# Mutating a minibinder against a DUF3303 protein

The target is a DUF3303 domain-containing protein from a Methanomassiliicoccales archaeon.

Target sequence: MLFVNTWQLNRNLKPSVIGKVAAELIEKEKLPSKGYETLQWLVCPGGFGVSIIEAESEAIVFDVYSVWANAMPGLFESYNVMPAVEASEAISIAMKD

Starting minibinder sequence: SEEELEELRRRMRRYARVLRRIIDRLERVRERPGSEEDEEEAEELEEAIMMLLQVIFMMNMAYASLQAKVEREEEAN

Computed backbone of the complex, before any changes:
């Protein structure tokens, strides 16, 4: 399944705080994550980002964010996981009727 | 392969150690009186932390993609 995901990092967090969380997650073997393929990963100024992920379920994608959010409450101001289809597939489905 | 997956895990652990060292250095710089040179060093260290975080995120995504490929190949056999 294809997912379009967005996140907004807490704009008040220092890089060192984020870095400590990352190091802790790796040390505790909570990273690396698994079960998905990243097709696009885009970062914007101010800590906003977009990713396009292939995974078998929404739960897998949600877990990617939850590992970080549980390790650091307030790491994300927001994040969204949205199921998606390629436009060609959506057009094909509409034309079957 | 399983060998490639272990190599990626090893690299991520190495980057975590480097990240810890950079953070420790930044904390020591911030404990000193705030000279112009110290502020410039702190900014460089923060930039280095952000760059290393990007590498760690990329390694994490590469691992997940490779693991998914390995698992799919095992199911096809």
């Amino acid at each position: 399944m294809l997912f379009v995901n967005t996140w907004q990092l807490n704009r008040n967090l220092k890089p060192s705080v984020i870095g400590k969380v990352a190091a802790e997650l790796i040390e505790k073997e909570k990273l690396p994550s698994k079960g998905y393929e990243t097709l696009q990963w885009l970062v914007c100024p101010g800590g906003f980002g977009v990713s396009i992920i292939e995974a078998e379920s929404e739960a897998i994608v949600f877990d990617v964010y939850s590992v970080w959010a549980n390790a650091m409450p307030g790491l994300f101001e927001s994040y969204n996981v949205m199921p998606a289809v390629e436009a060609s597939e959506a057009i094909s489905i509409a034309m079957k009727d | 392969s399983e060998e490639e997956l272990e190599e990626l895990r090893r690299r991520m652990r190495r980057y975590a150690r480097v990240l810890r060292r950079i953070i420790d250095r930044l904390e020591r710089v911030r404990e000193r009186p705030g000279s112009e040179e110290d502020e410039e060093e702190a900014e460089e260290l923060e930039e280095a932390i952000m760059m290393l975080l990007q590498v760690i995120f990329m390694m994490n995504m590469a691992y997940a993609s490779l693991q998914a490929k390995v698992e799919r190949e095992e199911e096809a056999n």

Every structure here, and every verdict on binding, is computed rather than measured.

Design 1. In the starting binder, our first reference, Arg9 rests on the target's Pro32, and Ala16 on its Ala23 and Ile26. Does Arg9His + Ala16Leu make a better or a worse binder? Prediction: a far worse binder. No reliable bound structure emerges. Leucine may crowd the target helix where alanine fits, but the loss of arginine could matter too.

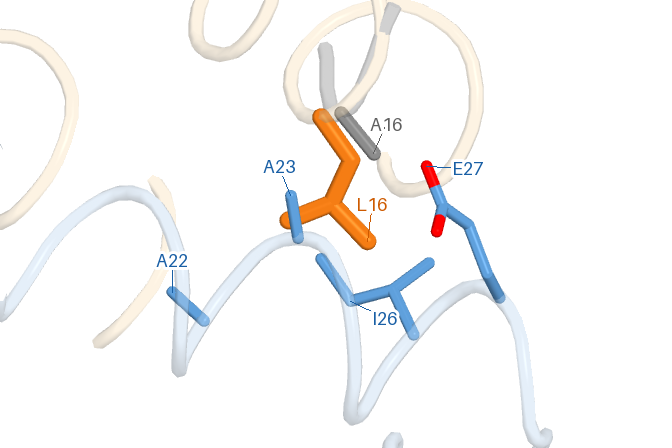
Ala16Leu overlaid on the reference pose, with the old side chain gray, the new one orange, and target Ala22, Ala23, Ile26 and Glu27 blue. In every panel, a dashed line is a polar contact in that particular model; the discussion ignores those that don't recur across predictions.

Design 2. Binder Ser65 touches target Glu37 and hydrogen-bonds to the backbone of Tyr36 and Thr38, while binder Gln67 lies against target Lys34 and bonds to the Gly35 backbone. Does Ser65Tyr + Gln67Asp improve recognition of the target? Prediction: no, recognition worsens sharply. The binder cannot be placed with confidence. Tyrosine may be too bulky for serine's spot, and aspartate too short to stand in for glutamine.

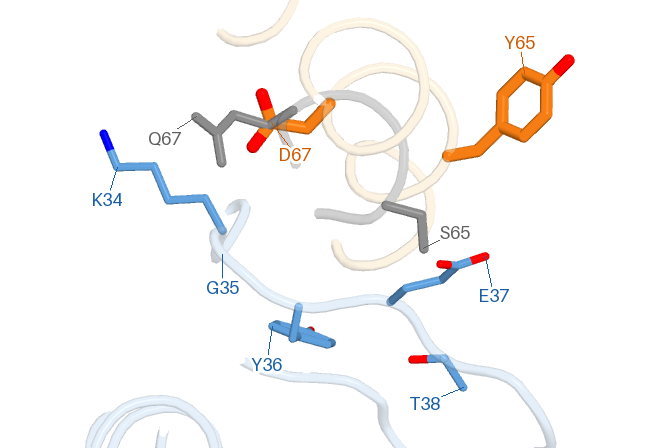
Ser65Tyr + Gln67Asp overlaid on the reference pose, beside target Lys34 through Thr38.

Design 3. Binder Asn60 touches target Pro32 and hydrogen-bonds to Ser33 and Tyr36, on the same loop that binder Gln67 meets. Would swapping the reference for Asn60Asp + Gln67Phe improve our hit? Prediction: no, a major setback. The binding mode becomes uncertain. Neither new side chain can donate a hydrogen bond as the old amides do, which may loosen the hold on this loop.

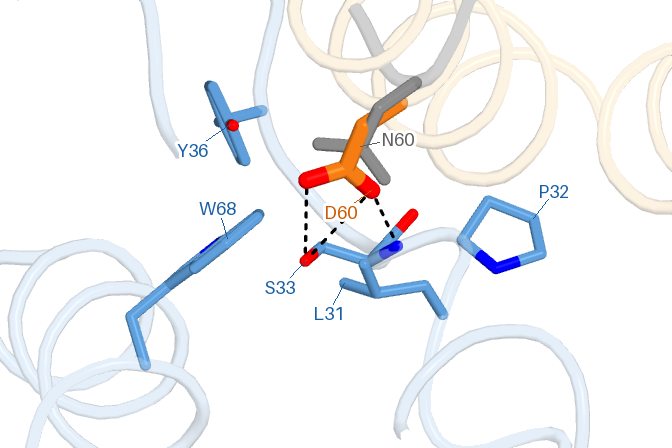
Asn60Asp with target Leu31, Pro32, Ser33, Tyr36 and Trp68.

Design 4. Binder Ala64 sits against target Lys34 and Tyr36, and binder Gln67 reaches target Lys34 and Gly35. Does Ala64Ile + Gln67Ser help or harm binding? Prediction: it harms binding badly. Ile64 contacts target Ser33, Tyr36 and Glu37, but Ser67 only grazes Lys34. Binder Asn60 also loses its hydrogen bond to target Tyr36, and binder Ser65 its contact with Glu37. The added hydrophobic bulk apparently cannot make up for the lost polar contacts.

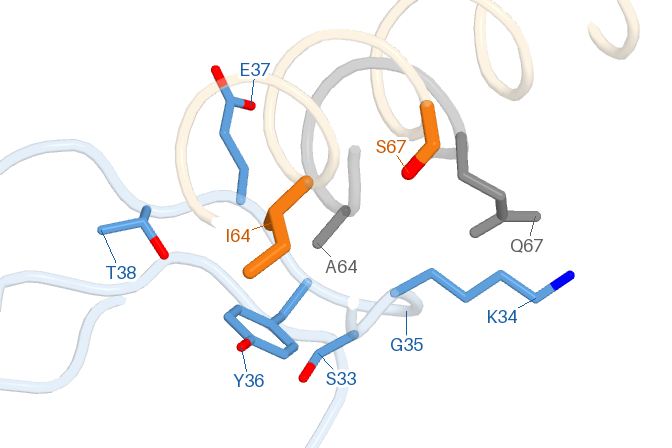
Ala64Ile + Gln67Ser with target Ser33 through Thr38.

Design 5. Binder Ala16 faces target Ala23 and Ile26, and binder Met61 lies across the target's strand residues Thr38 and Trp41. Is Ala16Met + Met61Ser better, worse or equivalent? Prediction: a much worse binder. There is no trustworthy complex to inspect. Serine probably gives up methionine's hydrophobic contact with the strand, and position 16 may lack room for a long side chain.

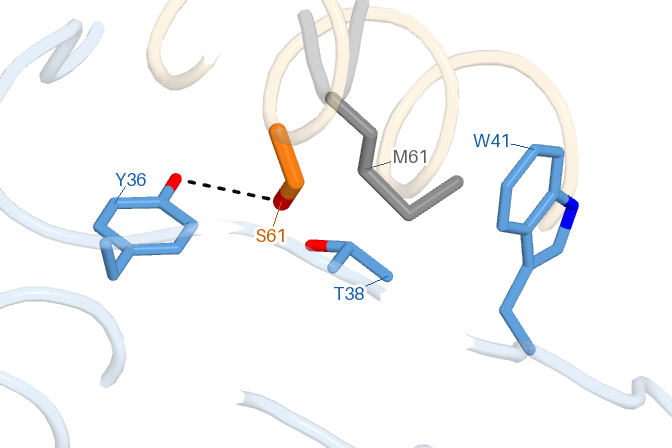
Met61Ser with target Tyr36, Thr38 and Trp41.

Design 6. Binder Arg30 is close to another positive charge, target Lys14, and binder Tyr63 leans on target Pro32. Does Arg30Leu + Tyr63Asn raise, lower or preserve binding? Prediction: it lowers binding greatly. The binder finds no convincing position. Removing a repulsion ought to be useful, so losing the aromatic ring against proline is the likelier cause, though the pair cannot be separated.

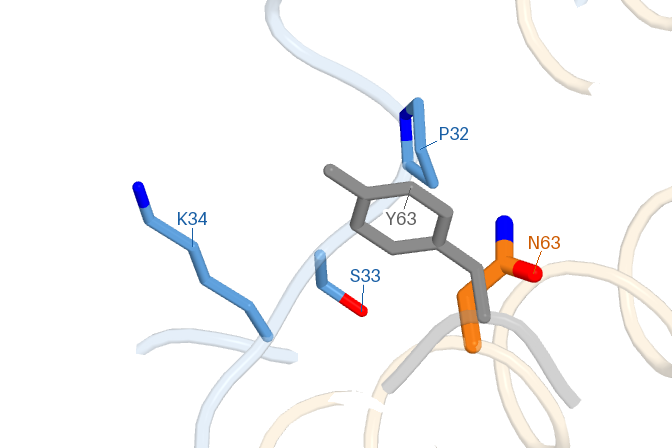
Tyr63Asn overlaid on the reference pose, beside target Pro32, Ser33 and Lys34.

Design 7. Binder Tyr63 touches target Pro32, and its neighbor Ala64 touches target Lys34 and Tyr36. Does Tyr63Phe + Ala64Thr give a better or a worse binder? Prediction: a better binder, and the new reference. Phe63 keeps a ring on Pro32, while Thr64 meets target Ser33 and Tyr36 and hydrogen-bonds to both the backbone and side chain of Thr38. Elsewhere, binder Glu46 gains hydrogen bonds to target Ser16, and some packing is lost. A small hydroxyl-bearing residue plausibly suits the strand's polar groups, but neither mutation can claim the gain alone.

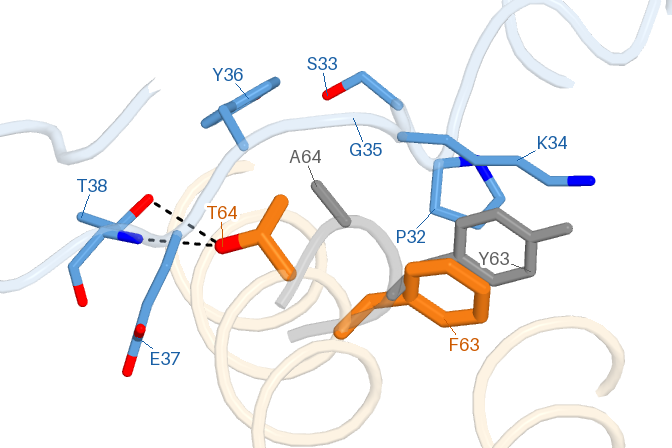
Tyr63Phe + Ala64Thr with target Pro32 through Thr38.

Design 8. In this reference, binder Met50 covers target Pro15, and binder Gln67 only brushes target Lys34. Does Met50Leu + Gln67Trp confer improved recognition? Prediction: no, recognition is far worse. The modelled complex is too uncertain to explain why. One possibility is that branched leucine fits against Pro15 less well than flexible methionine.

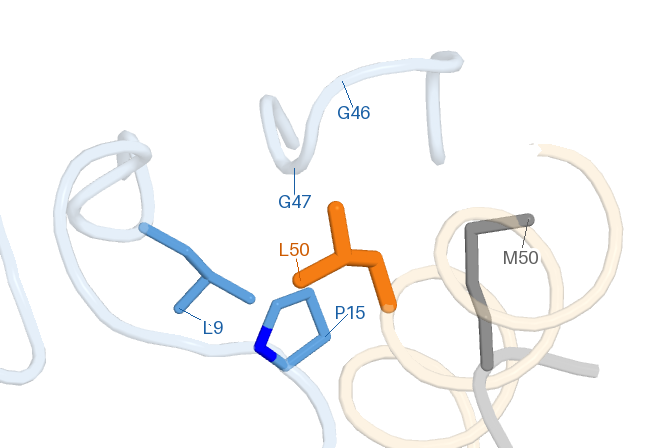
Met50Leu with target Leu9, Pro15, Gly46 and Gly47.

Design 9. Binder Phe57 presses on target Trp41 and Trp68, and binder Ser65 hydrogen-bonds to the backbone of target Thr38. Would switching to Phe57Gly + Ser65Thr improve our hit? Prediction: yes, an improvement, and both mutations carry forward. Gly57 hardly reaches Trp41, while Thr65 touches and hydrogen-bonds to target Glu37. Binder Met61 picks up target Gln40 and binder Phe63 picks up Ser33, although binder Glu46 loses its recent contacts. Removing the ring may let the helix settle differently, or threonine may simply outweigh its loss.

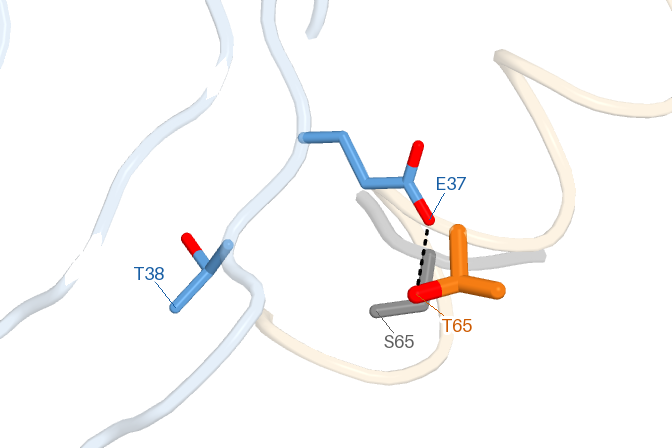
Ser65Thr with target Glu37 and Thr38.

Design 10. Binder Arg20 touches target Ala23 and forms a salt bridge with target Glu27, while binder Asn60 hydrogen-bonds to target Ser33 and Tyr36. Put plainly, does Arg20Leu + Asn60Ser help or harm? Prediction: neither, really, so the reference stays. Leu20 keeps the Ala23 contact, and Ser60 just skims target Leu31 and Pro32. New packing of binder Met12 on target Leu31, and binder Arg13 on target Ile26, may offset the missing polar interactions.

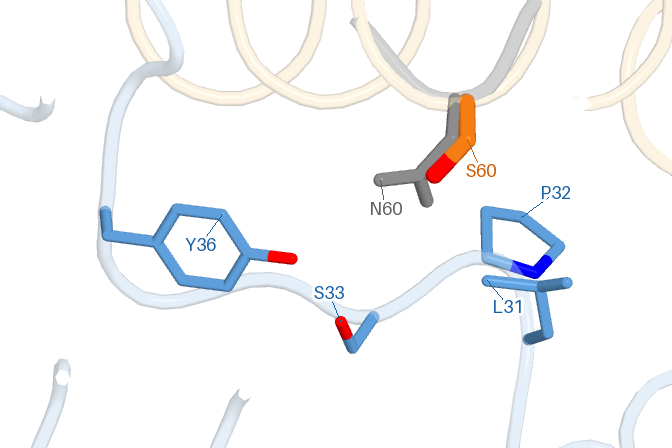
Asn60Ser with target Leu31, Pro32, Ser33 and Tyr36.

Design 11. Binder Leu19 lies over target Gly19, and binder Ile49 over target Pro15 and Ser16. How does Leu19Val + Ile49Leu rate: better, worse or equivalent? Prediction: equivalent, and it is not kept. Both new residues retain the same partners, with some reshuffling nearby. These sites seem to accept one aliphatic side chain in place of another.

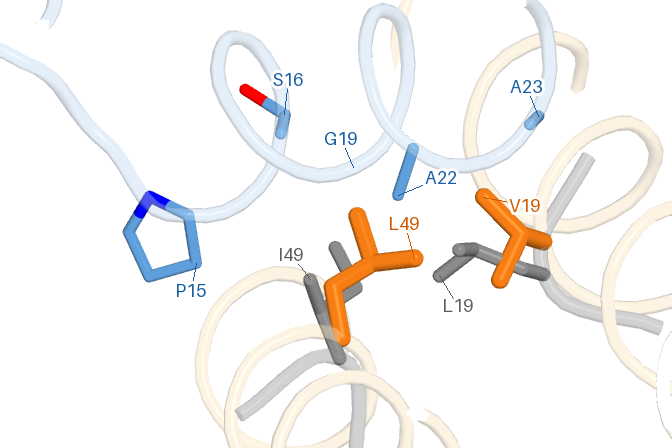
Leu19Val + Ile49Leu with target Pro15, Ser16, Gly19, Ala22 and Ala23.

Design 12. Binder Asn60 hydrogen-bonds to target Ser33 and Tyr36, and binder Gln67 rests on target Lys34. Consider Asn60Gln + Gln67Trp: does it raise, lower or preserve binding? Prediction: it raises binding, making this the reference. Gln60 keeps those hydrogen bonds and adds contact with target Pro32, while Trp67 spreads across target Lys34, Gly35 and Tyr36. Binder Thr65 lets go of target Glu37, but broader coverage of the loop probably compensates. Since Trp67 also appears in design 8, suspicion there shifts toward Met50Leu, although the surrounding sequence differs.

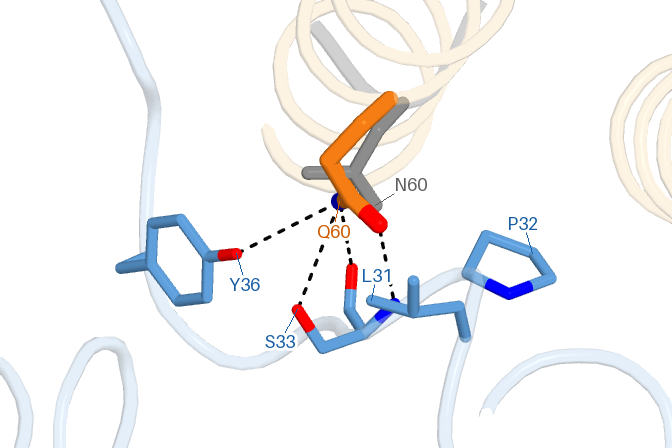
Asn60Gln with target Leu31, Pro32, Ser33 and Tyr36.

Design 13. Binder Gln54 scarcely reaches target Trp41, whereas binder Met58 sits against it. Is the binder better or worse with Gln54Leu + Met58Ala? Prediction: neither; it stays comparable, and the reference is unchanged. Leu54 now contacts target Trp41 and Val43, while Ala58 nearly loses touch with Trp41. Hydrophobic contact gained on one helical turn seems to balance that lost on the next.

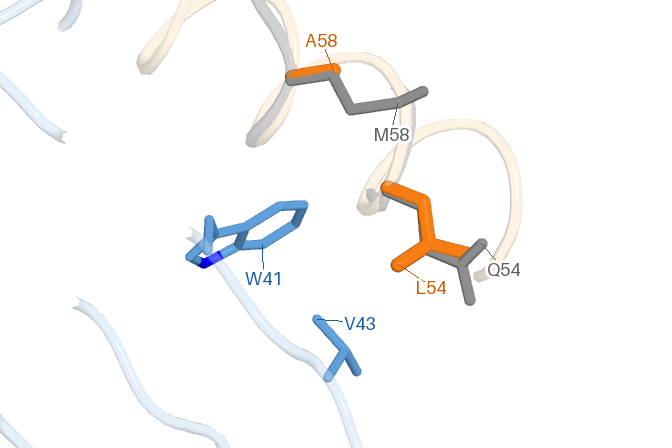
Gln54Leu + Met58Ala with target Trp41 and Val43.

Design 14. Binder Gln54 is at the fringe of target Trp41, and binder Thr64 now touches target Tyr36 and Glu37 and bonds to the Thr38 backbone. Does Gln54Met + Thr64Gln improve recognition? Prediction: no, recognition worsens. Met54 reaches target Trp41 and Val43, and Gln64 adds hydrogen bonds to Tyr36 and Thr38, so the local contacts do not explain the drop. The cost may lie elsewhere: binder Met58 leaves Trp41, and binder Arg72 loses a salt bridge with Glu37.

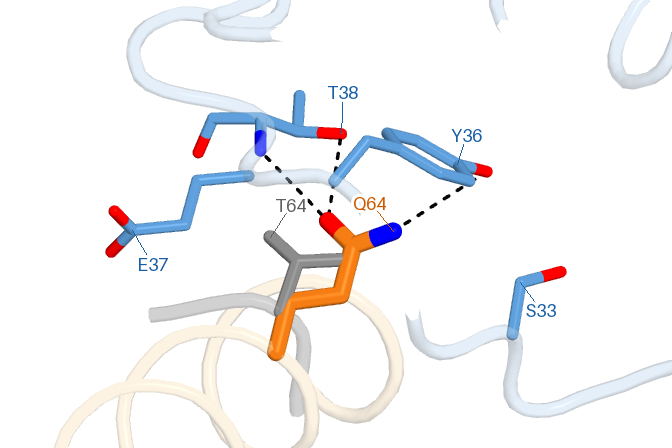
Thr64Gln with target Ser33, Tyr36, Glu37 and Thr38.

Design 15. Binder Arg9 touches target Pro32 near the like-charged Lys34, and binder Ile49 covers target Pro15 and Ser16. Would adopting Arg9Gln + Ile49Glu improve our hit? Prediction: no, a large setback. No dependable arrangement of the two proteins appears. Putting a charge into a hydrophobic contact at 49 is a likely penalty, though replacing Arg9 may contribute.

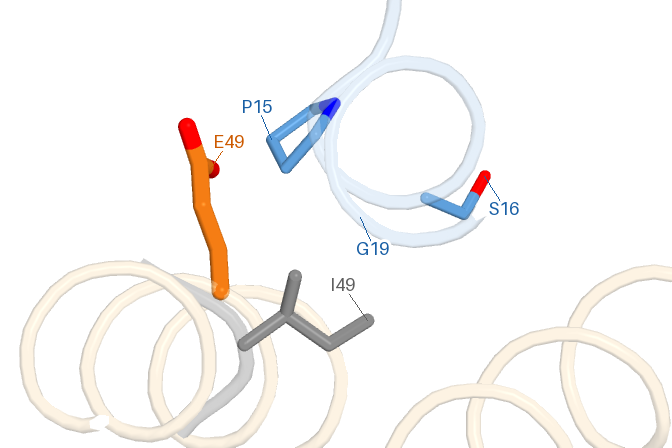
Ile49Glu overlaid on the reference pose, beside target Pro15, Ser16 and Gly19.

Design 16. Binder Ile23 nestles against target Ser16, Gly19 and Lys20, and binder Ile56 meets target Ile26. Does Ile23Trp + Ile56Thr help or harm binding? Prediction: it does severe harm. The binder's placement is unresolved. Tryptophan may be too large where the helices approach closely, and threonine offers Ile26 a smaller, more polar partner.

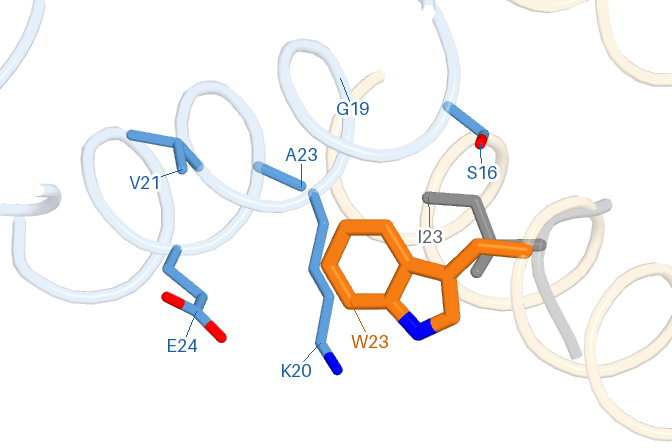
Ile23Trp with target Ser16, Gly19, Lys20, Val21, Ala23 and Glu24.

Design 17. Binder Met50 contacts target Pro15, while binder Gln60 touches target Pro32 and hydrogen-bonds to Ser33 and Tyr36. Is Met50Phe + Gln60Phe better, worse or equivalent? Prediction: a far worse binder. Phe50 stays on Pro15, but Phe60 lies against target Leu31 without the hydrogen bonds, and binder Arg9 and Met12 lose contacts with that loop. Because design 10 tolerates losing those bonds, the ring's bulk may matter more than their absence.

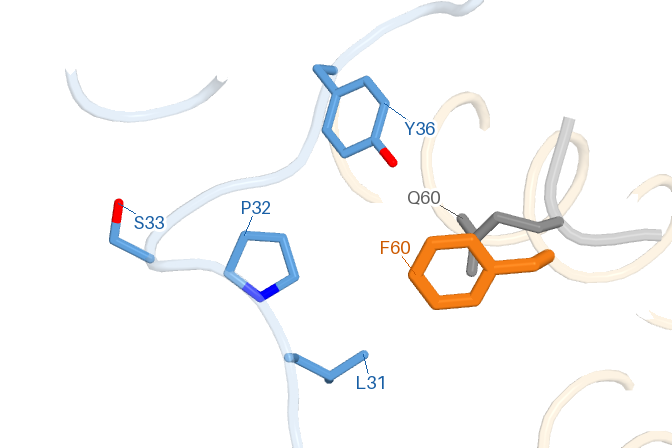
Gln60Phe with target Leu31, Pro32, Ser33 and Tyr36.

Design 18. Binder Ile56 touches target Ile26, and binder Gln60 engages target Pro32, Ser33 and Tyr36. Does Ile56Trp + Gln60Leu raise, lower or preserve binding? Prediction: it lowers binding steeply. Trp56 pushes in among target Ala22, Leu25, Ile26, Leu31, Trp41 and Trp68, and Leu60 touches Pro32 and Trp41 with no hydrogen bonds. Binder Arg9 comes off Pro32 and binder Met12 off Ile26, suggesting that the large ring makes its contacts at the expense of the surrounding fit.

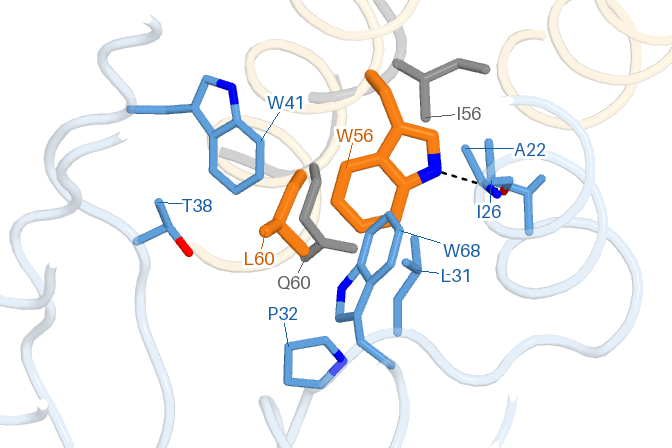
Ile56Trp + Gln60Leu with target Ala22, Ile26, Leu31, Pro32, Thr38, Trp41 and Trp68.

Design 19. Binder Gly57 makes only glancing contact with target Trp41, and binder Thr64 meets target Tyr36 and Glu37 while bonding to the Thr38 backbone. Does Gly57Val + Thr64Phe make a better or a worse binder? Prediction: a much worse binder. No credible bound structure results. Phenylalanine lacks threonine's hydroxyl and probably crowds the strand, though valine's share is unknown.

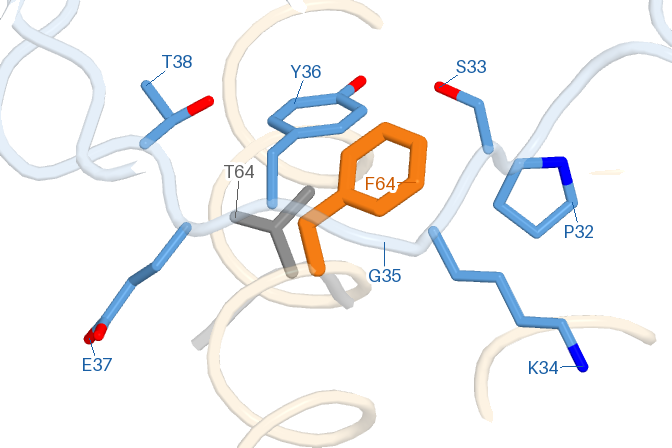
Thr64Phe overlaid on the reference pose, beside target Pro32 through Thr38.

The best overall is design 12, which carries Phe57Gly + Asn60Gln + Tyr63Phe + Ala64Thr + Ser65Thr + Gln67Trp and is predicted to be a far better binder than the start.

Final sequence: SEEELEELRRRMRRYARVLRRIIDRLERVRERPGSEEDEEEAEELEEAIMMLLQVIGMMQMAFTTLWAKVEREEEAN

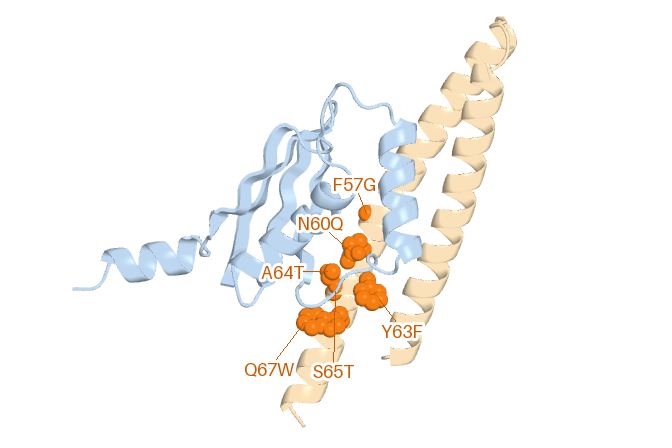
The whole final complex, with the target pale blue, the binder pale orange, and side chains that differ from the start as orange spheres.

What does this target want? Mutations come in pairs here, so preferences at single positions are inferences. The predictions favor a second binder helix that closely follows the target's loop and strand from Pro32 to Thr38. That means glutamine at 60 to hydrogen-bond with target Ser33 and Tyr36, an aromatic ring at 63 on Pro32, threonine at 64 to reach the Thr38 backbone, a small hydroxyl-bearing residue at 65, and tryptophan at 67 across Lys34 to Tyr36.

They also favor keeping the binder's hydrophobic contacts: Ala16, Ile23 and Ile56 along the target helix, aliphatic residues at 19 and 49, Met50 on target Pro15, and Met61 on the strand. Binder Arg9 is worth retaining, since both designs that replace it fare badly. There is more freedom around target Trp41, where the binder can do without a ring at 57 and can trade contact between 54 and 58. The salt bridge from binder Arg20 also appears dispensable.

The predictions disfavor larger side chains at binder positions 16, 23, 56 and 64, a ring at 65, a charge at 49, aspartate or bulky hydrophobic residues at 60, and small polar residues at 61 or 63. Extra contacts at one position seem to pay only when the rest of the interface still fits.